# Binding a strand edge and a helix face on a roadblock/LC7 protein

This site posed a mixed chemical problem. An exposed strand edge needed backbone hydrogen-bond partners, while the helix beside it presented mostly aliphatic side chains, with glutamates bordering that greasy surface. The target was a roadblock/LC7 domain-containing protein from an unclassified Salinibacterium, and the binder was a 79-residue minibinder. None of these designs was made or assayed, so all structures and binding effects are predictions.

Target sequence, possibly one domain of the protein: MTFADERFAPEIVTIGTAALERIRQSAGSLALALLLSDDGFEVTRTPAGGESDGRFASISSSVQALGEAVVAELSAGHGEAVIVQATQGFVVQMRVSDQPYVVAAHFRMGDNLGTALSLVRLATQEIGDALATLARQPSAAVAARYSAPIVPEAPVLQTTHSLYP

Starting binder: DGSAFLRVRQEDDDTAVIELYARDKNGNEISISVRIRPKDSNFRTFLRKAKSAAPFFLKKFKPFLRLLGFDPDFPLKIQ

In the starting model, the binder's third strand paired with the target strand running from H78 to Q85, and its first helix lay along the target helix from I59 to L74. A script chose the replacements. Each trial was built on, and compared with, the best design so far, called the template.

## The L74 end of the target helix and the paired strand

Trial 1 made the replacement A50V in the binder helix, and the ranking was essentially unchanged. Valine rested against target L74 as alanine had, while binder K49 lost its hydrogen bond to the L74 backbone. The extra bulk seemed to fit without net benefit, and the starting design remained the template.

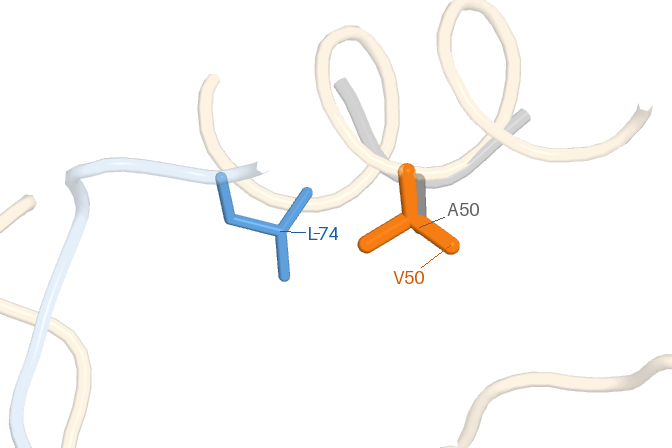
A50V beside target L74, with the old side chain in gray, the new one in orange and the target in blue. Throughout, dashed lines are the polar contacts of just the one model drawn; the discussion ignores those that don't recur across predictions.

Trial 2 put S33K in the pairing strand, and predicted affinity rose. Lysine kept the backbone hydrogen bond with target I83 and added a hydrogen bond to target Q85, probably because it could reach farther than serine. Binder K49 also settled against target L74. This design became the template.

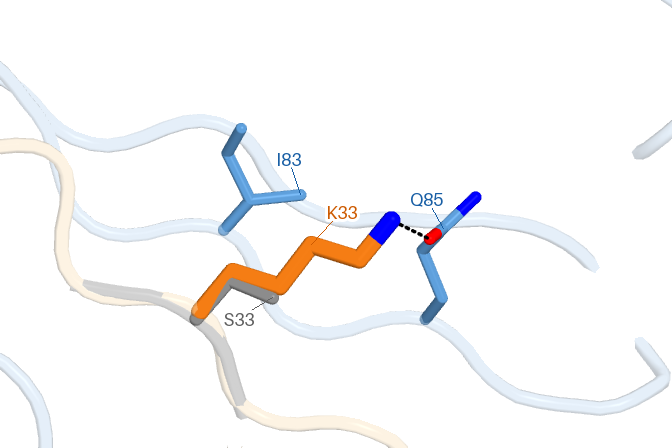
S33K with target I83 and Q85.

Trial 3, K49P in the binder helix, scored below the template. Lysine had lain against target L74 and A76 and hydrogen-bonded to the L74 backbone, whereas proline only grazed L74. That hydrogen bond had disappeared harmlessly in trial 1, so a likelier cause was distortion of the helix by proline, which lacks a backbone NH.

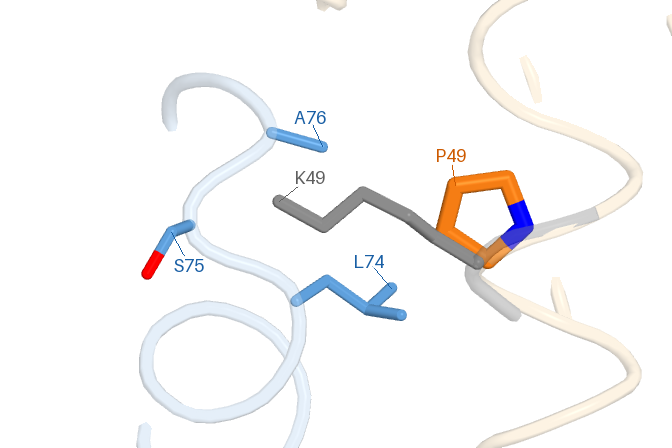
K49P near target L74, S75 and A76.

Trial 4 combined I32V and P38M in the strand with F57N in the helix, and it ranked far lower. The binder could no longer be placed reliably on the target. In the template, I32 had contacted target V84, P38 had skimmed target A76 and G77, and F57 had covered target V70, E73 and L74. A polar amide may have suited that largely nonpolar patch poorly, but no single replacement could be blamed.

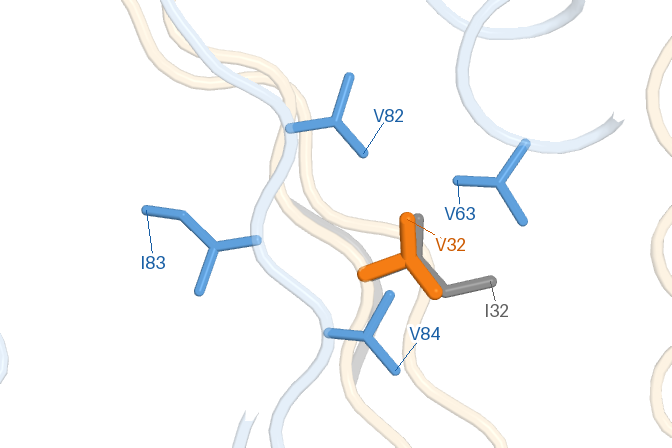
I32V with target V63, V82, I83 and V84.

## The face between the helices

Trial 5 tried F57L alone, and predicted affinity held roughly steady. Leucine retained target V70 but gave up E73 and L74. Around it, binder I18 picked up target L74 as binder K49 let go, among other small shifts. An aromatic ring therefore appeared dispensable here, although the template kept its phenylalanine.

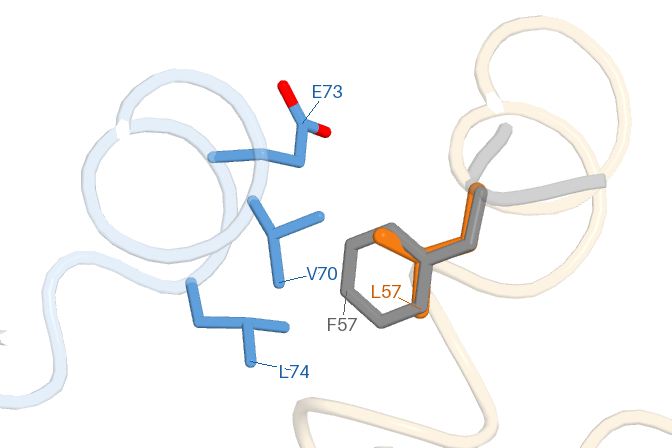
F57L facing target V70, E73 and L74.

Trial 6 placed F64Y farther along the binder helix and scored level with the template. Tyrosine preserved contact with target S62, V63 and L66 and hydrogen-bonded to the S62 backbone, but lost I59. The new bond may only have repaid the cost of taking a hydroxyl out of water. The replacement was not kept.

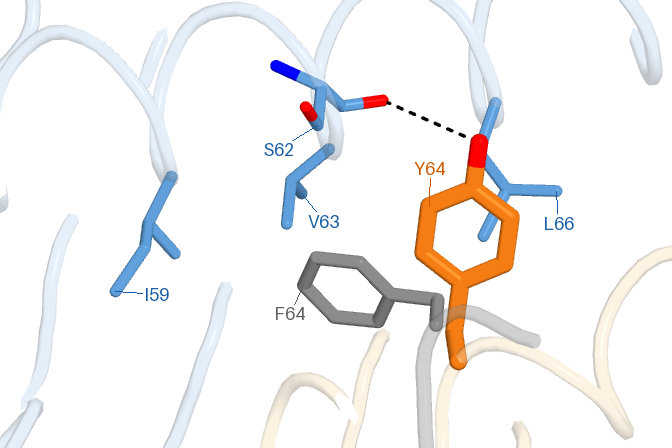
F64Y among target I59, S62, V63 and L66.

In trial 7, three helix replacements came together, A50V, F56R and F57L, and the modelled interface improved. F56 had simply leaned on target E73, while arginine did so and also formed a salt bridge with it. V50 stayed on target L74, L57 met target V70 and E73, and binder K60 gained contact with target A69 and E73. Binder K49 again released target L74.

A cation is a natural partner for a glutamate, and the other two replacements had each been neutral alone. Still, F56R was never tried by itself, so the gain belonged to the set. All three entered the template.

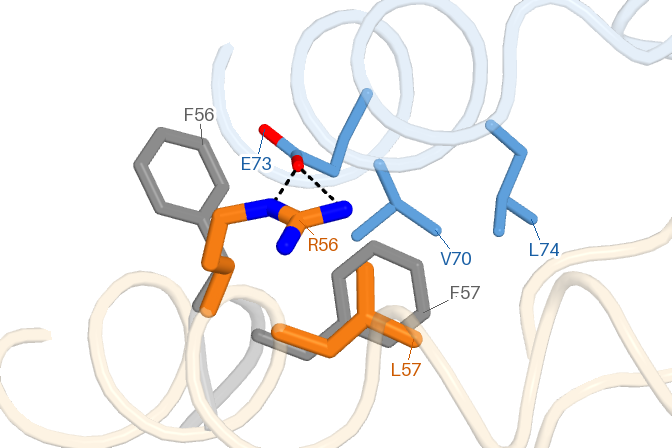
F57L and F56R against target V70, E73 and L74.

## Side chains along the strand and the helix rim

Trial 8 joined the strand reversion K33S to K49R and L67F in the helix, a combination predicted to destabilize the complex. Serine lost the hydrogen bond to target Q85. Meanwhile, R49 bonded to the backbone of target L74, and F67 reached target I59 and T160, where leucine had only brushed S62. The decline agreed with trial 2, which had isolated the advantage of lysine over serine, though the helix replacements may also have contributed.

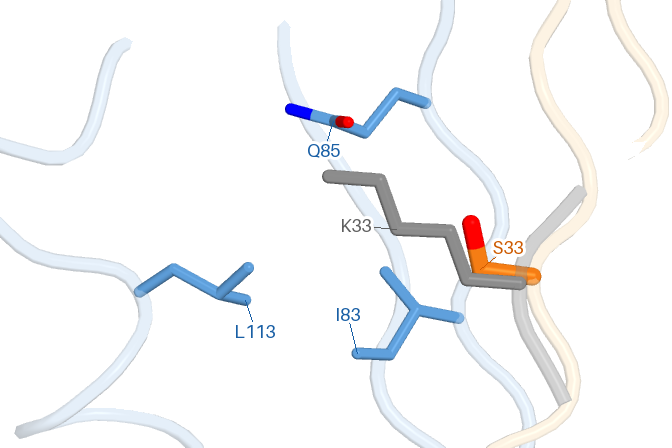
K33S with target I83, Q85 and L113.

Trial 9 introduced I32M and K33L in the strand and K60N in the helix, and predicted affinity fell. Methionine made fuller contact with target L66 and V82, and L33 lay against target I83 but could not hydrogen-bond to Q85. N60 abandoned target A69, V70 and E73, including a salt bridge to E73, and binder F61 came away from target L66 and V70. These losses plausibly outweighed the new nonpolar contacts, but their shares could not be separated.

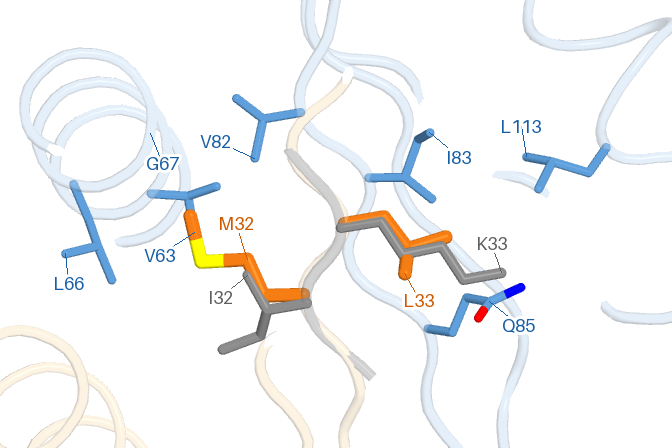
K33L and I32M with target L66, V82, I83 and Q85.

With E29V, early in the binder's pairing strand, trial 10 left the ranking about where it was. Both side chains made only glancing contact with target Q85, A86 and T87, which suggested a position too peripheral for this change to matter. The template kept E29.

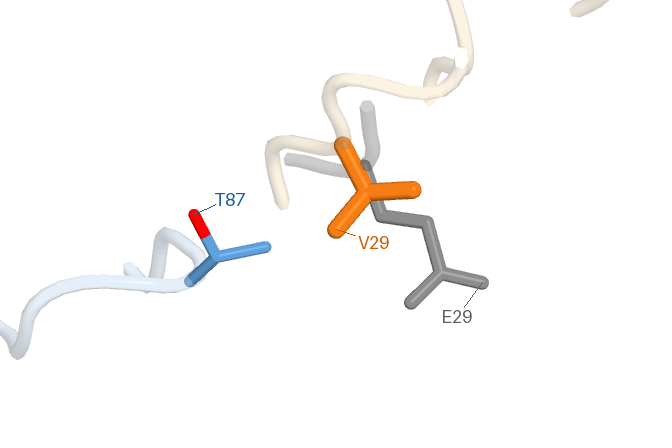
E29V near target T87.

Trial 11 combined E29K and R35A in the strand with K49E in the helix, and it ranked lower. Alanine maintained the backbone bonds to target E80 and A81. However, it lost arginine's salt bridge to E80 and its side-chain contact with target E80, A81, I83 and L117. Binder positions 29 and 49 stayed marginal. Removing the arginine was a plausible cause, though the two charge reversals could not be excluded.

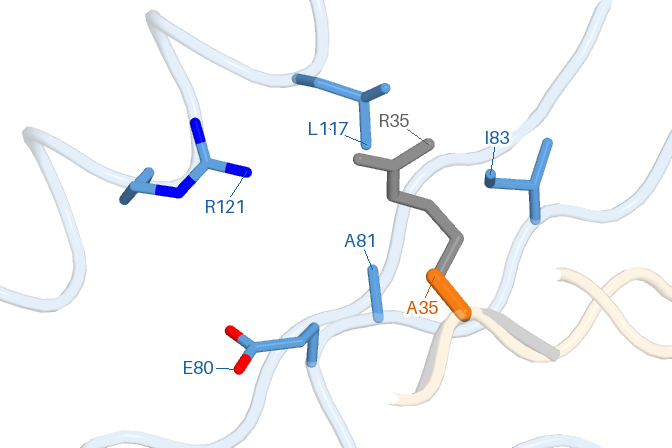
R35A with target E80, A81, I83, L117 and R121.

## Along the target helix between I59 and L74

Trial 12 made L68I in the binder helix, with no appreciable effect on predicted affinity. The side chain traded target Y164 for I59. Elsewhere, binder I18 and L20 gained contact with the target helix, while binder K60 lost its salt bridge and F61 left target V70. The exchanges apparently balanced, and the template stood.

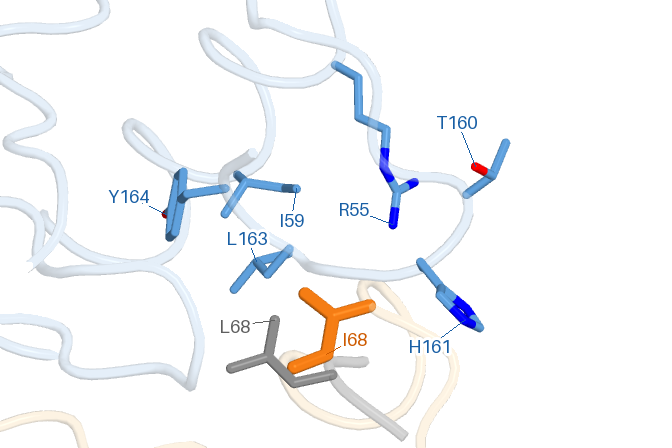
L68I near target I59, L163 and Y164.

Trial 13 put A53F in the same helix, and the modelled interface deteriorated sharply. Alanine had scarcely reached target E73 and L74, and phenylalanine pressed against both. Farther along, however, binder F61 lost target V70 and binder F64 lost target I59. The ring may have acted as a wedge where the helices needed to approach closely.

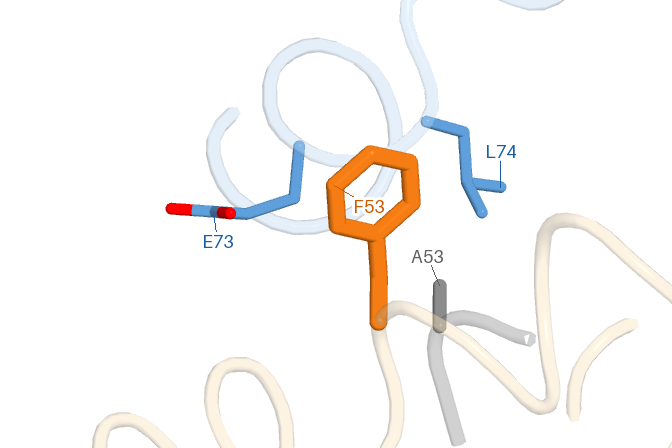
A53F beside target E73 and L74.

The helix replacement in trial 14, F64V, was predicted to stabilize the complex. Phenylalanine had touched target I59, S62, V63 and L66, whereas valine kept only L66, so the contacts did not explain the gain. Relief of crowding was one possibility, consistent with the similarly bulky tyrosine having offered no advantage. V64 was carried into the template.

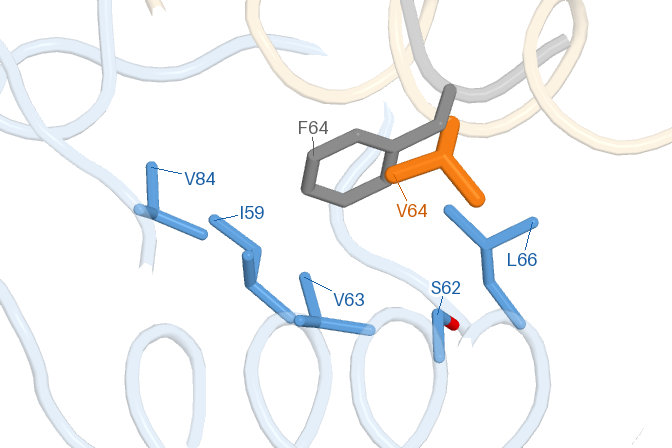
F64V with target I59, S62, V63 and L66.

## The strand edge and the target loop at A76

Trial 15 shortened a strand residue with I36V and ranked alongside the template. The side chain switched from target V71 to A76. Binder K39 and F46 lost their hold on A76, including the backbone bond from K39, while binder I18, K49 and L57 gained interactions with target L74. Contact seemed merely redistributed, and I36 stayed.

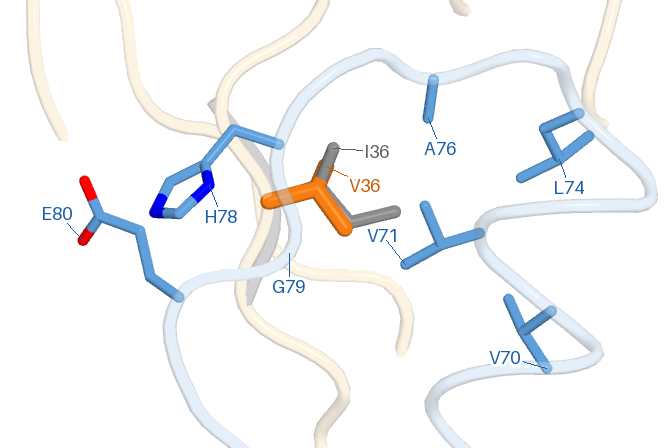
I36V with target V71, L74 and A76.

Trial 16 brought S31V and K33P into the strand and L57E into the helix, and it scored far below the template. No dependable binding geometry emerged. Previously, S31 and K33 had paired with the backbone of target Q85 and I83, and L57 had sat on target V70 and E73. Proline could have interrupted the pairing, and glutamate would have put a negative charge beside both a nonpolar group and another acid. The individual effects remained unresolved.

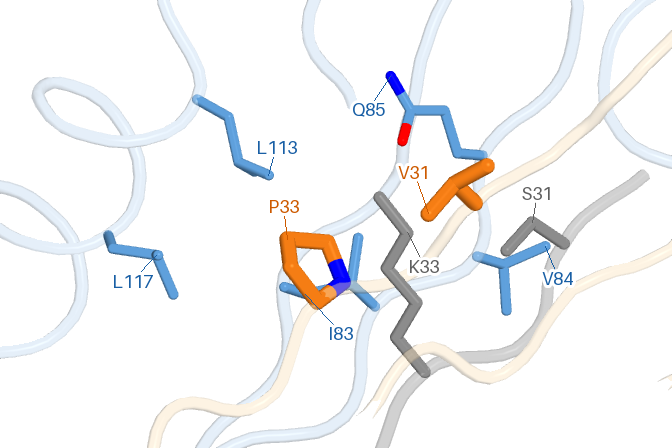
K33P and S31V, with the variant laid onto the earlier design's pose, beside target I83, V84 and Q85.

Trial 17 changed the strand through K33Q, R35Y and I36L, and predicted affinity stayed about the same. Glutamine preserved the hydrogen bond to target Q85. Tyrosine kept the backbone pairing and contact with target A81 and I83, but lost L117 and the E80 salt bridge. Leucine touched target A76 as well as V71, while binder K39 lost its backbone bond to A76. In this combination, positive charge at binder positions 33 and 35 appeared unnecessary. The template was retained.

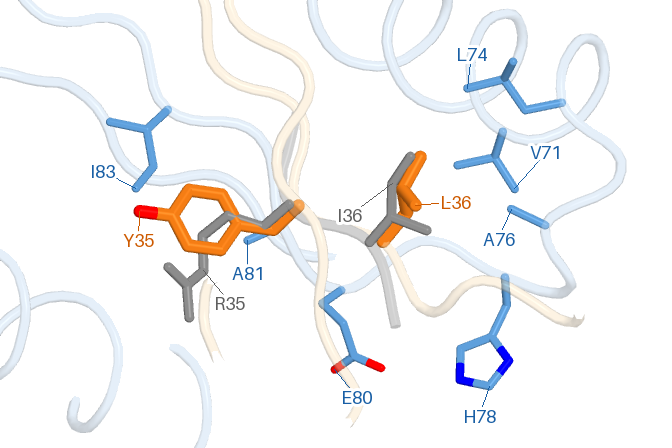
R35Y and I36L with target V71, A76, E80, A81 and I83.

## The whole interface

The best design came from trial 14 and ranked far higher than the start. It carried S33K, A50V, F56R, F57L and F64V.

Final binder: DGSAFLRVRQEDDDTAVIELYARDKNGNEISIKVRIRPKDSNFRTFLRKVKSAAPRLLKKFKPVLRLLGFDPDFPLKIQ

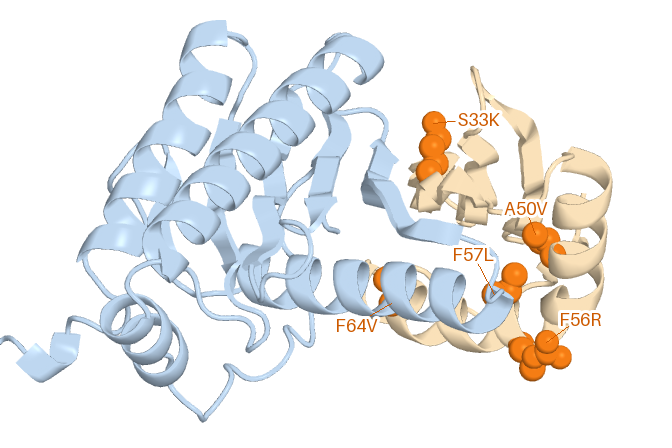
The final complex, with the target in pale blue, the binder in pale orange and side chains that differ from the start as orange spheres.

The predictions favored an unbroken binder strand, with positions 31, 33, 35 and 37 pairing to the target backbone and nonpolar residues at 30, 32, 34 and 36. Position 33 did best with a long polar side chain able to reach target Q85: lysine, or glutamine in one combination. At 35, designs fared better with a large side chain covering target A81 and I83, although that position was never varied alone.

On the binder helix, the favored design set moderate aliphatic side chains against the target's own: V50 on L74, L57 on V70 and V64 on L66, supported by binder F61. Binder R56 and K60 supplied positive charge around target E73.

The models disfavored proline at binder position 49 and a bulky ring at 53. Less certainly, because other replacements accompanied them, they also argued against proline at 33, asparagine or glutamate at 57, and shortening R35 or K60. Overall, the predictions favored side chains sized to their space and matched to nearby polar groups over those that simply touched more of the target.